Substitutions in a nanobody directed at a Ureaplasma acyl carrier protein

The target is the acyl carrier protein of Ureaplasma, from a family of small proteins that carry acyl chains in lipid metabolism. The site is a largely helical surface with a hydrophobic center, bordered mostly by acidic residues and by a few basic ones.

Target sequence: MDVRQTISKIAQQKKINLNQLVNEEANLKTLGIDSLAAMDLIVDIEDALNVRLSDEELVSIQTLGDLIKTFEKHV

Starting nanobody (VHH) sequence: QVQLVESGGGVVQAGGSLRLSCAASGSGYRIVEEAWYRQAPGNVRRLVAAIEVLGGDTNYEDSVRGRFTISRDNAENTVSLQMNSLKPEDTAIYYCNVLAIRHRTHEVTTSWGQGTQVTVSS

Residues are numbered sequentially along each chain, not by an antibody scheme. All structures are computer models, and every effect on binding is predicted by scoring them rather than measured.

In the starting design, the binder's three loops converge on target Met39. CDR1 lies across the middle of the site, CDR2 covers the side with target Lys29 and Leu58, and CDR3 follows the acidic stretch from target Asp40 to Asp47. Each trial modifies the best design so far, the incumbent, and its substitutions are carried forward only if the variant replaces that design.

Trial 1 puts lysine in place of Arg104, a CDR3 residue that meets target Asp47 through packing, a salt bridge and a backbone hydrogen bond, while lying near the like-charged target Arg52. Predicted binding is essentially unchanged, and the incumbent stays. Lysine keeps only the backbone bond, which suggests that the arginine side chain contributes little on balance.

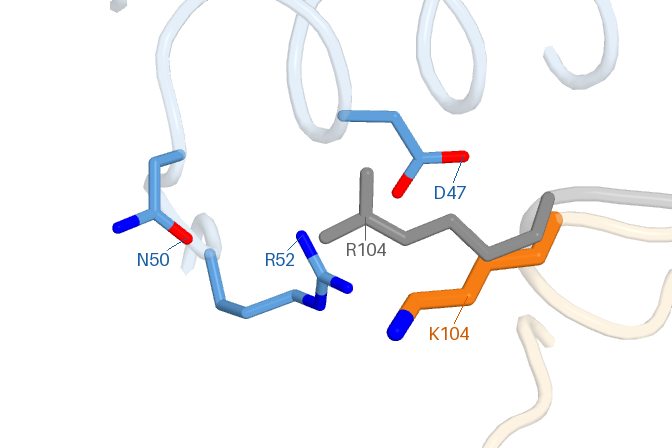
Lysine in place of binder Arg104 beside target Asp47, Asn50 and Arg52, with the old side chain gray, the new one orange and target residues blue. Each close-up shows one of several predicted models, with close polar atoms joined by dashes; the text goes by what most predictions agree on, which may be fewer bonds.

Trial 2 combines serine in place of Gly55 in CDR2 with threonine in place of Ile101 and aspartate in place of His106 in CDR3. Gly55 shares a backbone hydrogen bond with target Val59, Ile101 rests on target Leu36, Met39, Asp40 and Val43, and His106 hydrogen-bonds to target Asp40 and Asp44. The variant scores about level and is not kept. Ser55 makes little contact, Thr101 touches Met39 and bonds to Asp40, and Asp106 pairs with target Lys14 but sits near Asp40 and Asp44. Gains and losses may cancel.

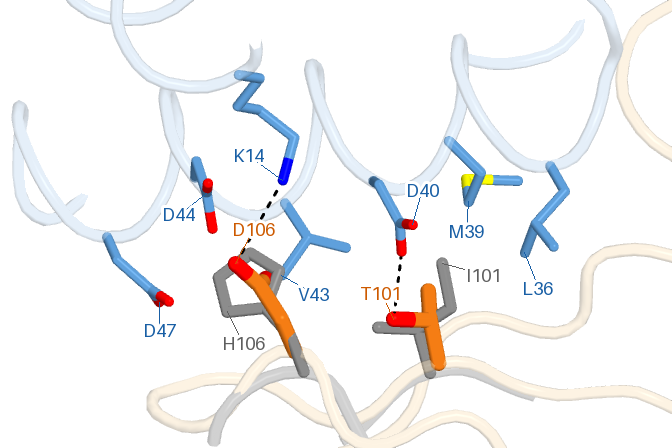
Aspartate in place of binder His106 and threonine in place of Ile101, with target Lys14, Met39, Asp40 and Asp44.

Trial 3 tests isoleucine in place of Val53, which lies in CDR2 against target Met39 and Leu58. The model finds no real difference, so valine remains. Isoleucine touches the same residues, and its extra carbon apparently adds nothing useful.

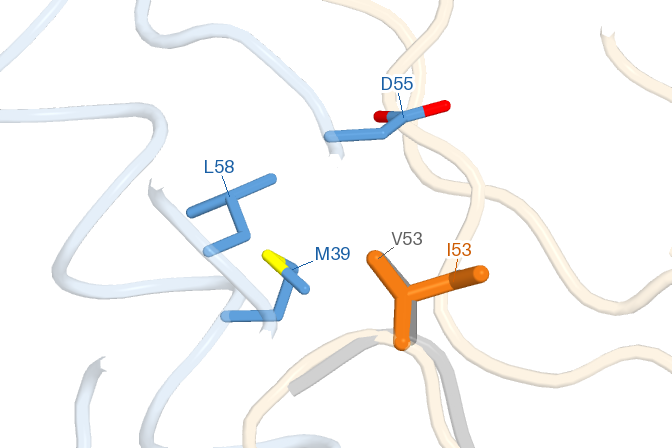
Isoleucine in place of binder Val53, with target Met39, Asp55 and Leu58.

Trial 4 introduces alanine in place of Glu52, a CDR2 residue salt-bridged to target Lys29. The substitution is computed to be neutral and is not adopted. Alanine merely grazes target Ser35. The bridge seems dispensable, perhaps because binder Asp57 also pairs with Lys29.

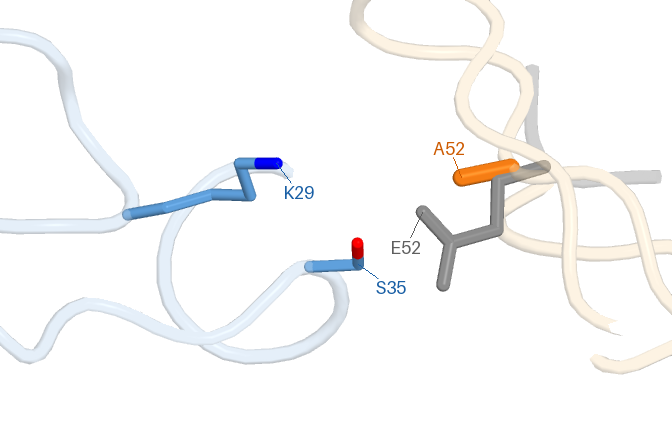
Alanine in place of binder Glu52, with target Lys29 and Ser35.

In trial 5, CDR2 receives aspartate in place of Leu54, which nestles among target Ala38, Ile42, Leu58 and Ile61. The result is a large predicted loss, and leucine stays. The model cannot place the variant reliably, so its contacts are unknown. A likely cause is the cost of stripping water from a carboxylate to fit it into a hydrophobic patch.

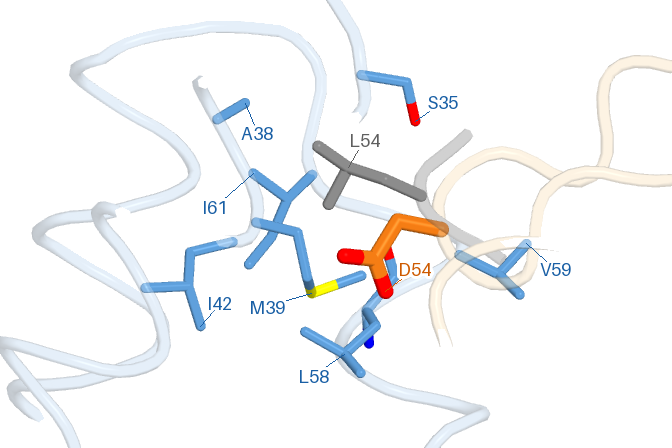
Aspartate in place of binder Leu54, overlaid on the incumbent's pose, with target Ala38, Ile42, Leu58 and Ile61.

Trial 6 brings together alanine in place of Val53, proline in place of Leu54 and methionine in place of Val108. The two CDR2 residues cover the hydrophobic surface around target Met39, Ile42 and Leu58, while Val108 in CDR3 only brushes target Leu36. By the model, this variant is far less likely to bind, and it is dropped. No dependable arrangement of the complex emerges. Lost packing and a loop constrained by proline are plausible causes, but the substitutions cannot be judged separately.

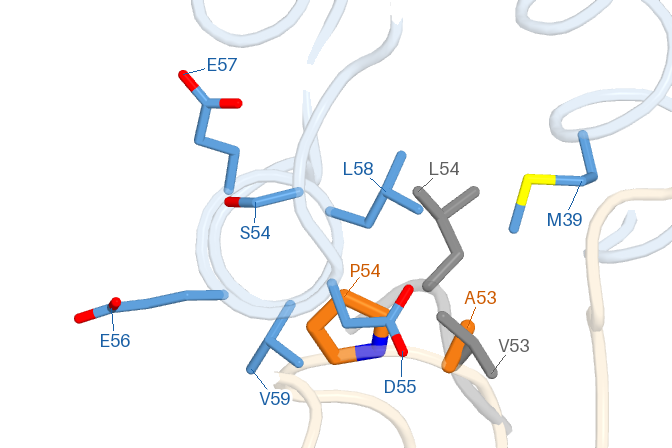
Proline in place of binder Leu54 and alanine in place of Val53, overlaid on the incumbent's pose, with target Met39, Asp55, Leu58 and Val59.

Trial 7 sets asparagine in place of binder Leu54, at its contact with target Ala38, Ile42, Leu58 and Ile61. Predicted binding is weaker, and the incumbent stands. Asparagine hydrogen-bonds to the backbone of Leu58 and Ile61, while binder His103 loses its bond to target Arg52. The new polar contacts probably do not repay the lost hydrophobic packing.

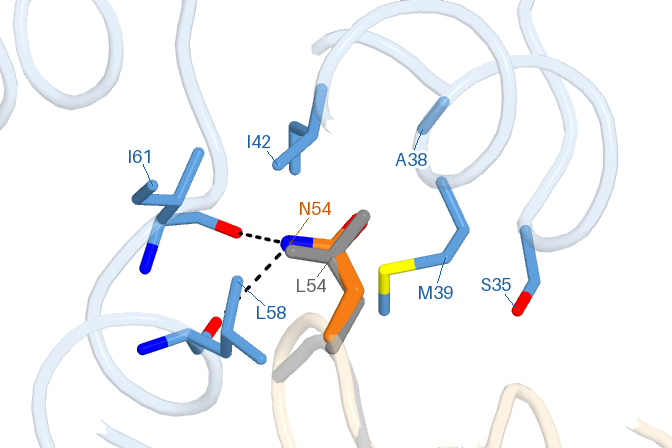
Asparagine in place of binder Leu54, with target Ala38, Ile42, Leu58 and Ile61.

Trial 8 uses asparagine in place of binder Val53, the neighbor that touches target Met39 and Leu58. The score hardly moves, and valine is retained. Asparagine trades that packing for a hydrogen bond to target Asp55, so this position appears to straddle nonpolar and polar surface and can use either.

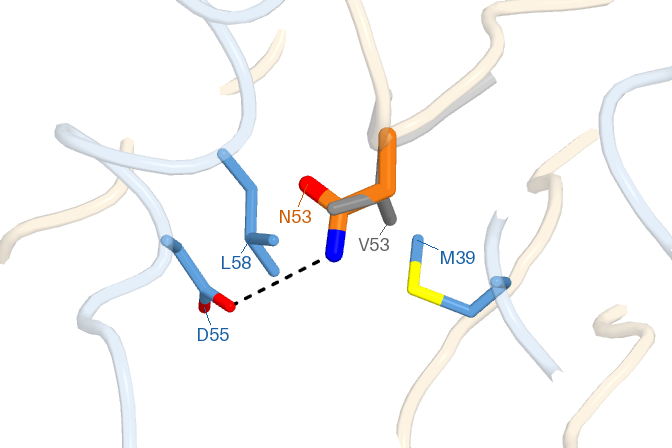
Asparagine in place of binder Val53, with target Met39, Asp55 and Leu58.

Trial 9 puts isoleucine in place of binder Leu54, again at the patch of target Ala38, Ile42, Leu58 and Ile61. The variant is superior by the score and becomes the incumbent. Isoleucine exchanges Leu58 for target Met39 and keeps the other partners. Binder Val32 and Glu52 gain contacts with target Ser35, although Ile101 and Arg104 lose some of theirs. Branching nearer the backbone may fit the patch better while preserving its hydrophobic cover.

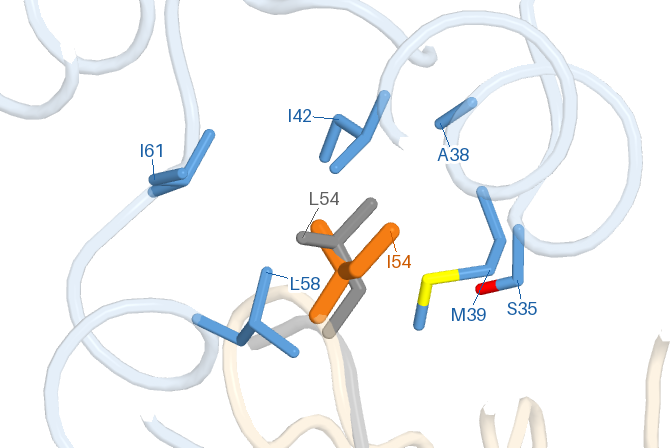
Isoleucine in place of binder Leu54, with target Ala38, Met39, Ile42, Leu58 and Ile61.

Trial 10 examines tyrosine in place of binder Arg104, which now only skims target Val43 and Asp47. Neither gain nor loss is predicted, so arginine stays. Tyrosine lies against Asp47, bonds to it through the backbone and hydrogen-bonds to target Arg52, while binder His103 loses its bond to target Glu46. As with lysine, the choice of side chain seems to matter little here.

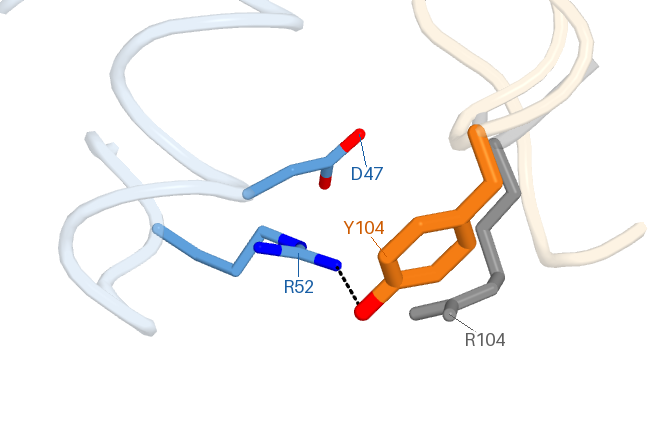
Tyrosine in place of binder Arg104, with target Asp47 and Arg52.

Trial 11 gives the binder histidine in place of Ile54, tryptophan in place of Asp57 and asparagine in place of Ile101. Ile54 occupies the hydrophobic patch, Asp57 in CDR2 pairs with target Lys29, and Ile101 touches target Asp40. The combination is computed to be strongly unfavorable and is discarded. The model settles on no trustworthy pose. Making two aliphatic residues polar while removing a salt bridge could explain this, though no single cause is isolated.

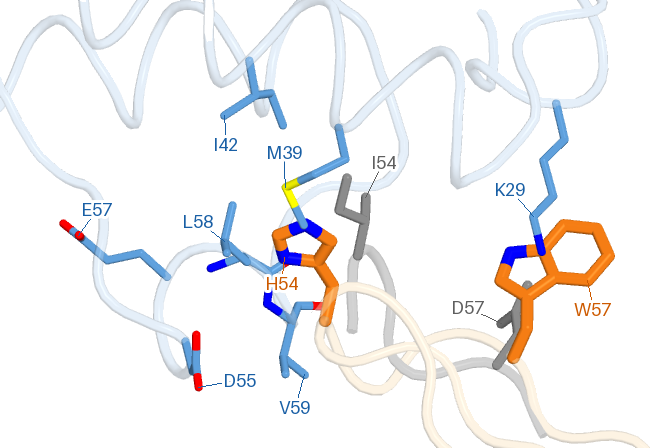
Histidine in place of binder Ile54 and tryptophan in place of Asp57, overlaid on the incumbent's pose, with target Lys29, Met39, Ile42 and Leu58.

Trial 12 has serine in place of Tyr29, a CDR1 residue in marginal contact with target Arg52. Predicted binding stays about the same, and the incumbent is unchanged. Serine has no persistent target contact, consistent with a peripheral position where the ring supplies little.

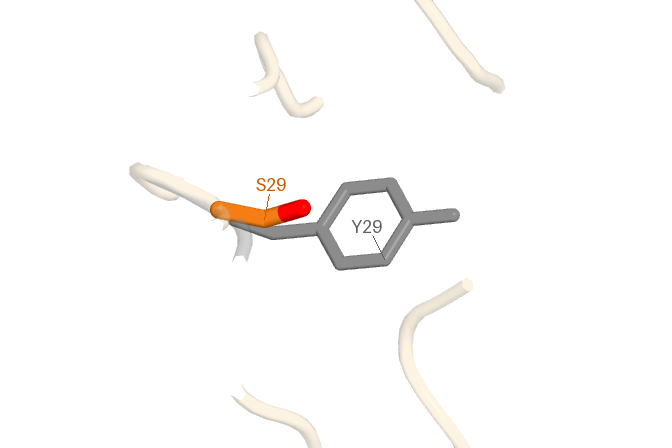
Serine in place of binder Tyr29, with no target residue near enough to be drawn.

Trial 13 introduces leucine in place of Arg30 in CDR1. The arginine lies along target Met39, Val43, Leu58 and the like-charged Arg52, forms salt bridges with target Glu46 and Asp55, and bonds to the backbone of target Leu53. The variant is inferior by the score and is set aside. Leucine preserves the packing against Met39, Val43 and Leu58 but none of the polar bonds, and binder Gly55 loses backbone bonds to target Leu58 and Ile61. These uncompensated losses probably account for the result.

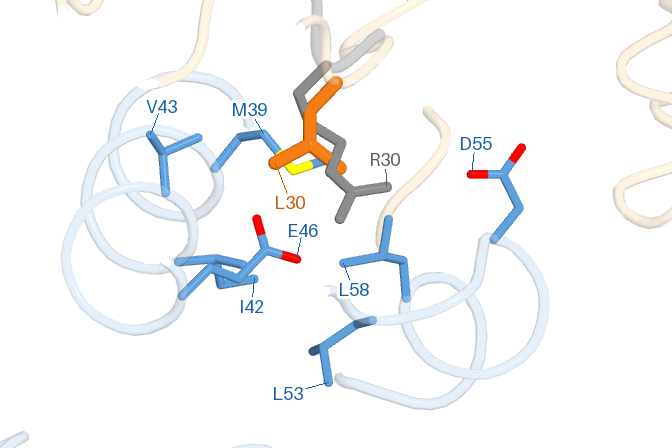
Leucine in place of binder Arg30, with target Met39, Val43, Glu46, Leu53 and Asp55.

Trial 14 tests tryptophan in place of Gly55, whose backbone in CDR2 hydrogen-bonds to that of target Leu58, Val59 and Ile61. Predicted binding is stronger, and this variant takes over as the incumbent. Those bonds give way to packing against target Leu28, Lys29, Ser35, Ala38 and Gln62, and binder Ile101 regains target Leu36 and Val43. The broad indole ring likely covers enough additional surface to outweigh the lost bonds.

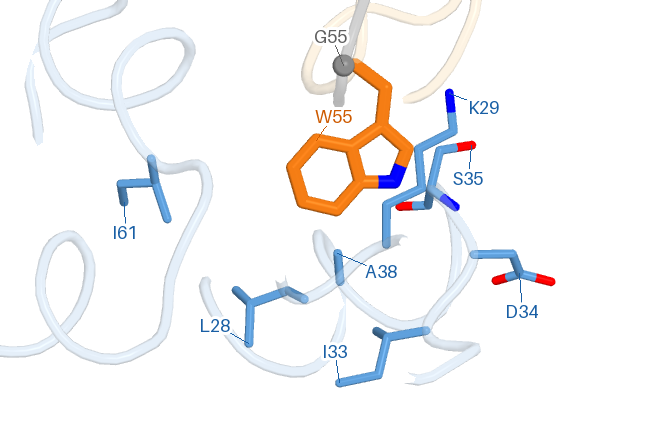
Tryptophan in place of binder Gly55, with the earlier binder overlaid on the new pose, beside target Leu28, Lys29, Ser35 and Ala38.

Trial 15 puts asparagine in place of binder Trp55, which spans target Leu28, Lys29, Ser35, Ala38 and Gln62. A large predicted loss follows, and tryptophan is kept. Asparagine scarcely reaches Lys29 and Ser35. It appears to offer neither the packing of tryptophan nor the backbone bonds seen with glycine.

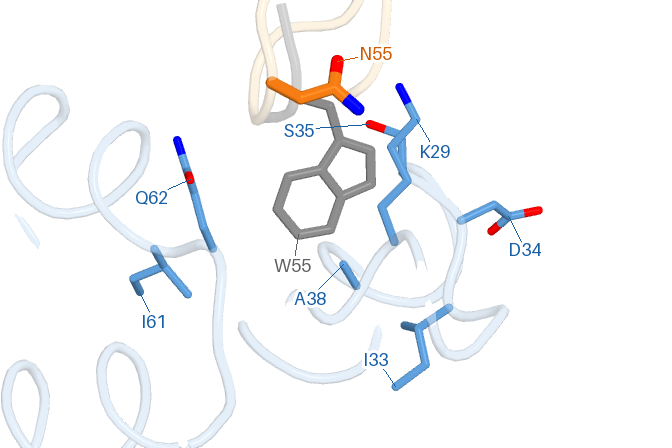
Asparagine in place of binder Trp55, with target Lys29, Ser35, Ala38 and Gln62.

Trial 16 gives the binder aspartate in place of Gly28, glutamate in place of Arg30 and leucine in place of Ile54. Gly28 in CDR1 lightly touches target Arg52, Arg30 bridges target Glu46 and Asp55, and Ile54 now rests on target Ser35. The variant roughly ties with the incumbent and is not carried forward. Glu30 still lies on target Met39 and Val43 but faces the two acids, Asp28 forms a salt bridge with Arg52, and Leu54 contacts target Ala38 and Ile42. The new bridge and packing may offset the charge reversal, so Arg30 is apparently not indispensable in every setting.

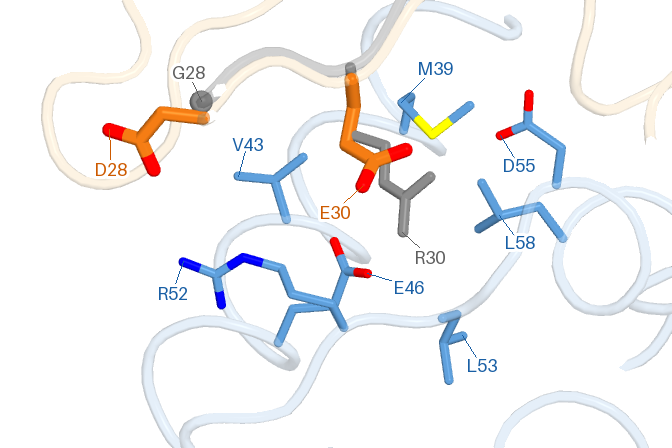
Glutamate in place of binder Arg30 and aspartate in place of Gly28, with target Met39, Val43, Glu46, Arg52 and Asp55.

Trial 17 alters all three binder loops, with threonine in place of Val32, arginine in place of Ile54 and tyrosine in place of His103. Val32 touches target Leu36 and Met39, Ile54 touches target Ser35, and His103 lies over target Val43 and Asp47 while bonding to Glu46 and Arg52. Predicted binding is much weaker, and the incumbent holds. Thr32 loses Leu36, Tyr103 loses the bond to Arg52, and Arg54 lies against target Ala38, Met39 and Ile61, bonding to the nearby backbone. Binder Trp55 also loses Ala38. A charge in the hydrophobic patch is a plausible cause, but the other substitutions may contribute.

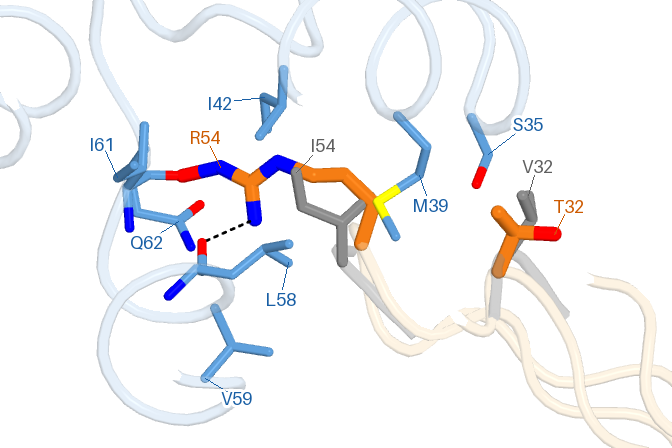
Arginine in place of binder Ile54 and threonine in place of Val32, with target Ser35, Met39, Leu58 and Ile61.

Trial 18 changes CDR2 with serine in place of Glu52, glutamate in place of Ile54 and glycine in place of Asp57. Glu52 and Ile54 both rest on target Ser35, and Asp57 pairs with target Lys29. The variant is far inferior by the score and is not retained. Ser52 and Glu54 make only glancing contacts, and Gly57 makes none that last. Because alanine is tolerated at position 52 in trial 4, the charge at 54 and the lost bridge at 57 are the likelier causes.

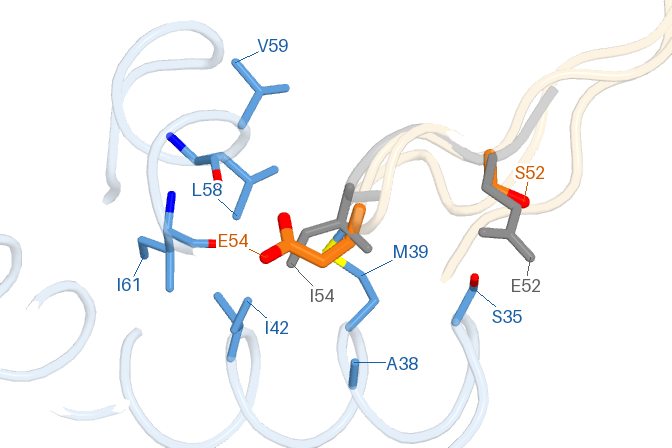
Glutamate in place of binder Ile54 and serine in place of Glu52, with target Ser35, Ala38, Met39 and Ile42.

Trial 19 combines methionine in place of Glu34 in CDR1, glutamine in place of Gly56 in CDR2 and asparagine in place of His106 in CDR3. Glu34 and Gly56 have no stable target contact, whereas His106 touches target Val43 and bonds to target Asp40 and Asp44. The outcome is a predicted gain, and all three substitutions enter the incumbent. Asn106 keeps the bonds to both aspartates, Gln56 grazes target Val59, Met34 stays out of contact, and binder Ile54 recovers target Met39. These modest changes do not clearly explain the gain, and no one substitution can be credited.

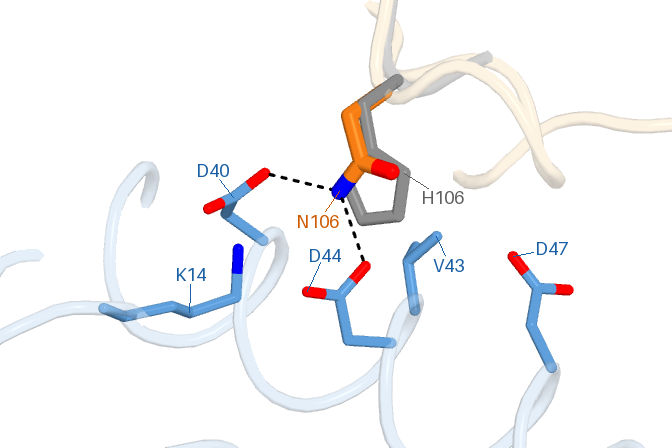
Asparagine in place of binder His106, with target Asp40, Val43 and Asp44.

The best design overall carries Met34, Ile54, Trp55, Gln56 and Asn106, and by the model it is far more likely to bind than the starting nanobody. Its interface is predicted with confidence and includes a hydrogen bond from binder Trp55 to the backbone of target Ile33.

Final nanobody sequence: QVQLVESGGGVVQAGGSLRLSCAASGSGYRIVEMAWYRQAPGNVRRLVAAIEVIWQDTNYEDSVRGRFTISRDNAENTVSLQMNSLKPEDTAIYYCNVLAIRHRTNEVTTSWGQGTQVTVSS

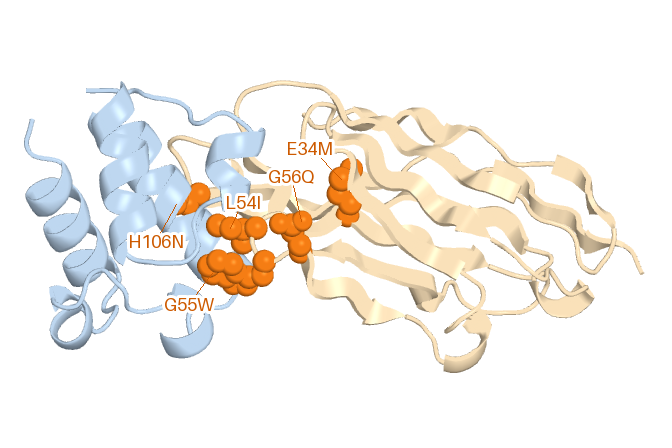
The whole final complex, with the target pale blue, the binder pale orange and side chains that differ from the start as orange spheres.

Against this target, the predictions most clearly favor hydrophobic packing from CDR2. Binder position 54 calls for a branched aliphatic side chain near target Ala38 and Met39, with isoleucine preferred to leucine in direct comparison. Position 55 does best with tryptophan spread over target Leu28, Lys29, Ser35 and Ala38. At binder position 30, arginine is favored over leucine, probably because it both covers the hydrophobic center and reaches target Glu46 and Asp55. The best design also keeps Val32 and Ile101 on target Leu36 and Met39, Asp57 beside target Lys29, and the hydrogen-bonding His103 and Asn106 along the acidic edge, although none of these is tested alone.

Binder positions 29, 52, 53 and 104 tolerate the single substitutions tried, with no predicted benefit. The changes to avoid are a charged or polar residue at 54, probably proline there too, a small polar residue in place of Trp55, and removal of the Arg30 salt bridges without compensation.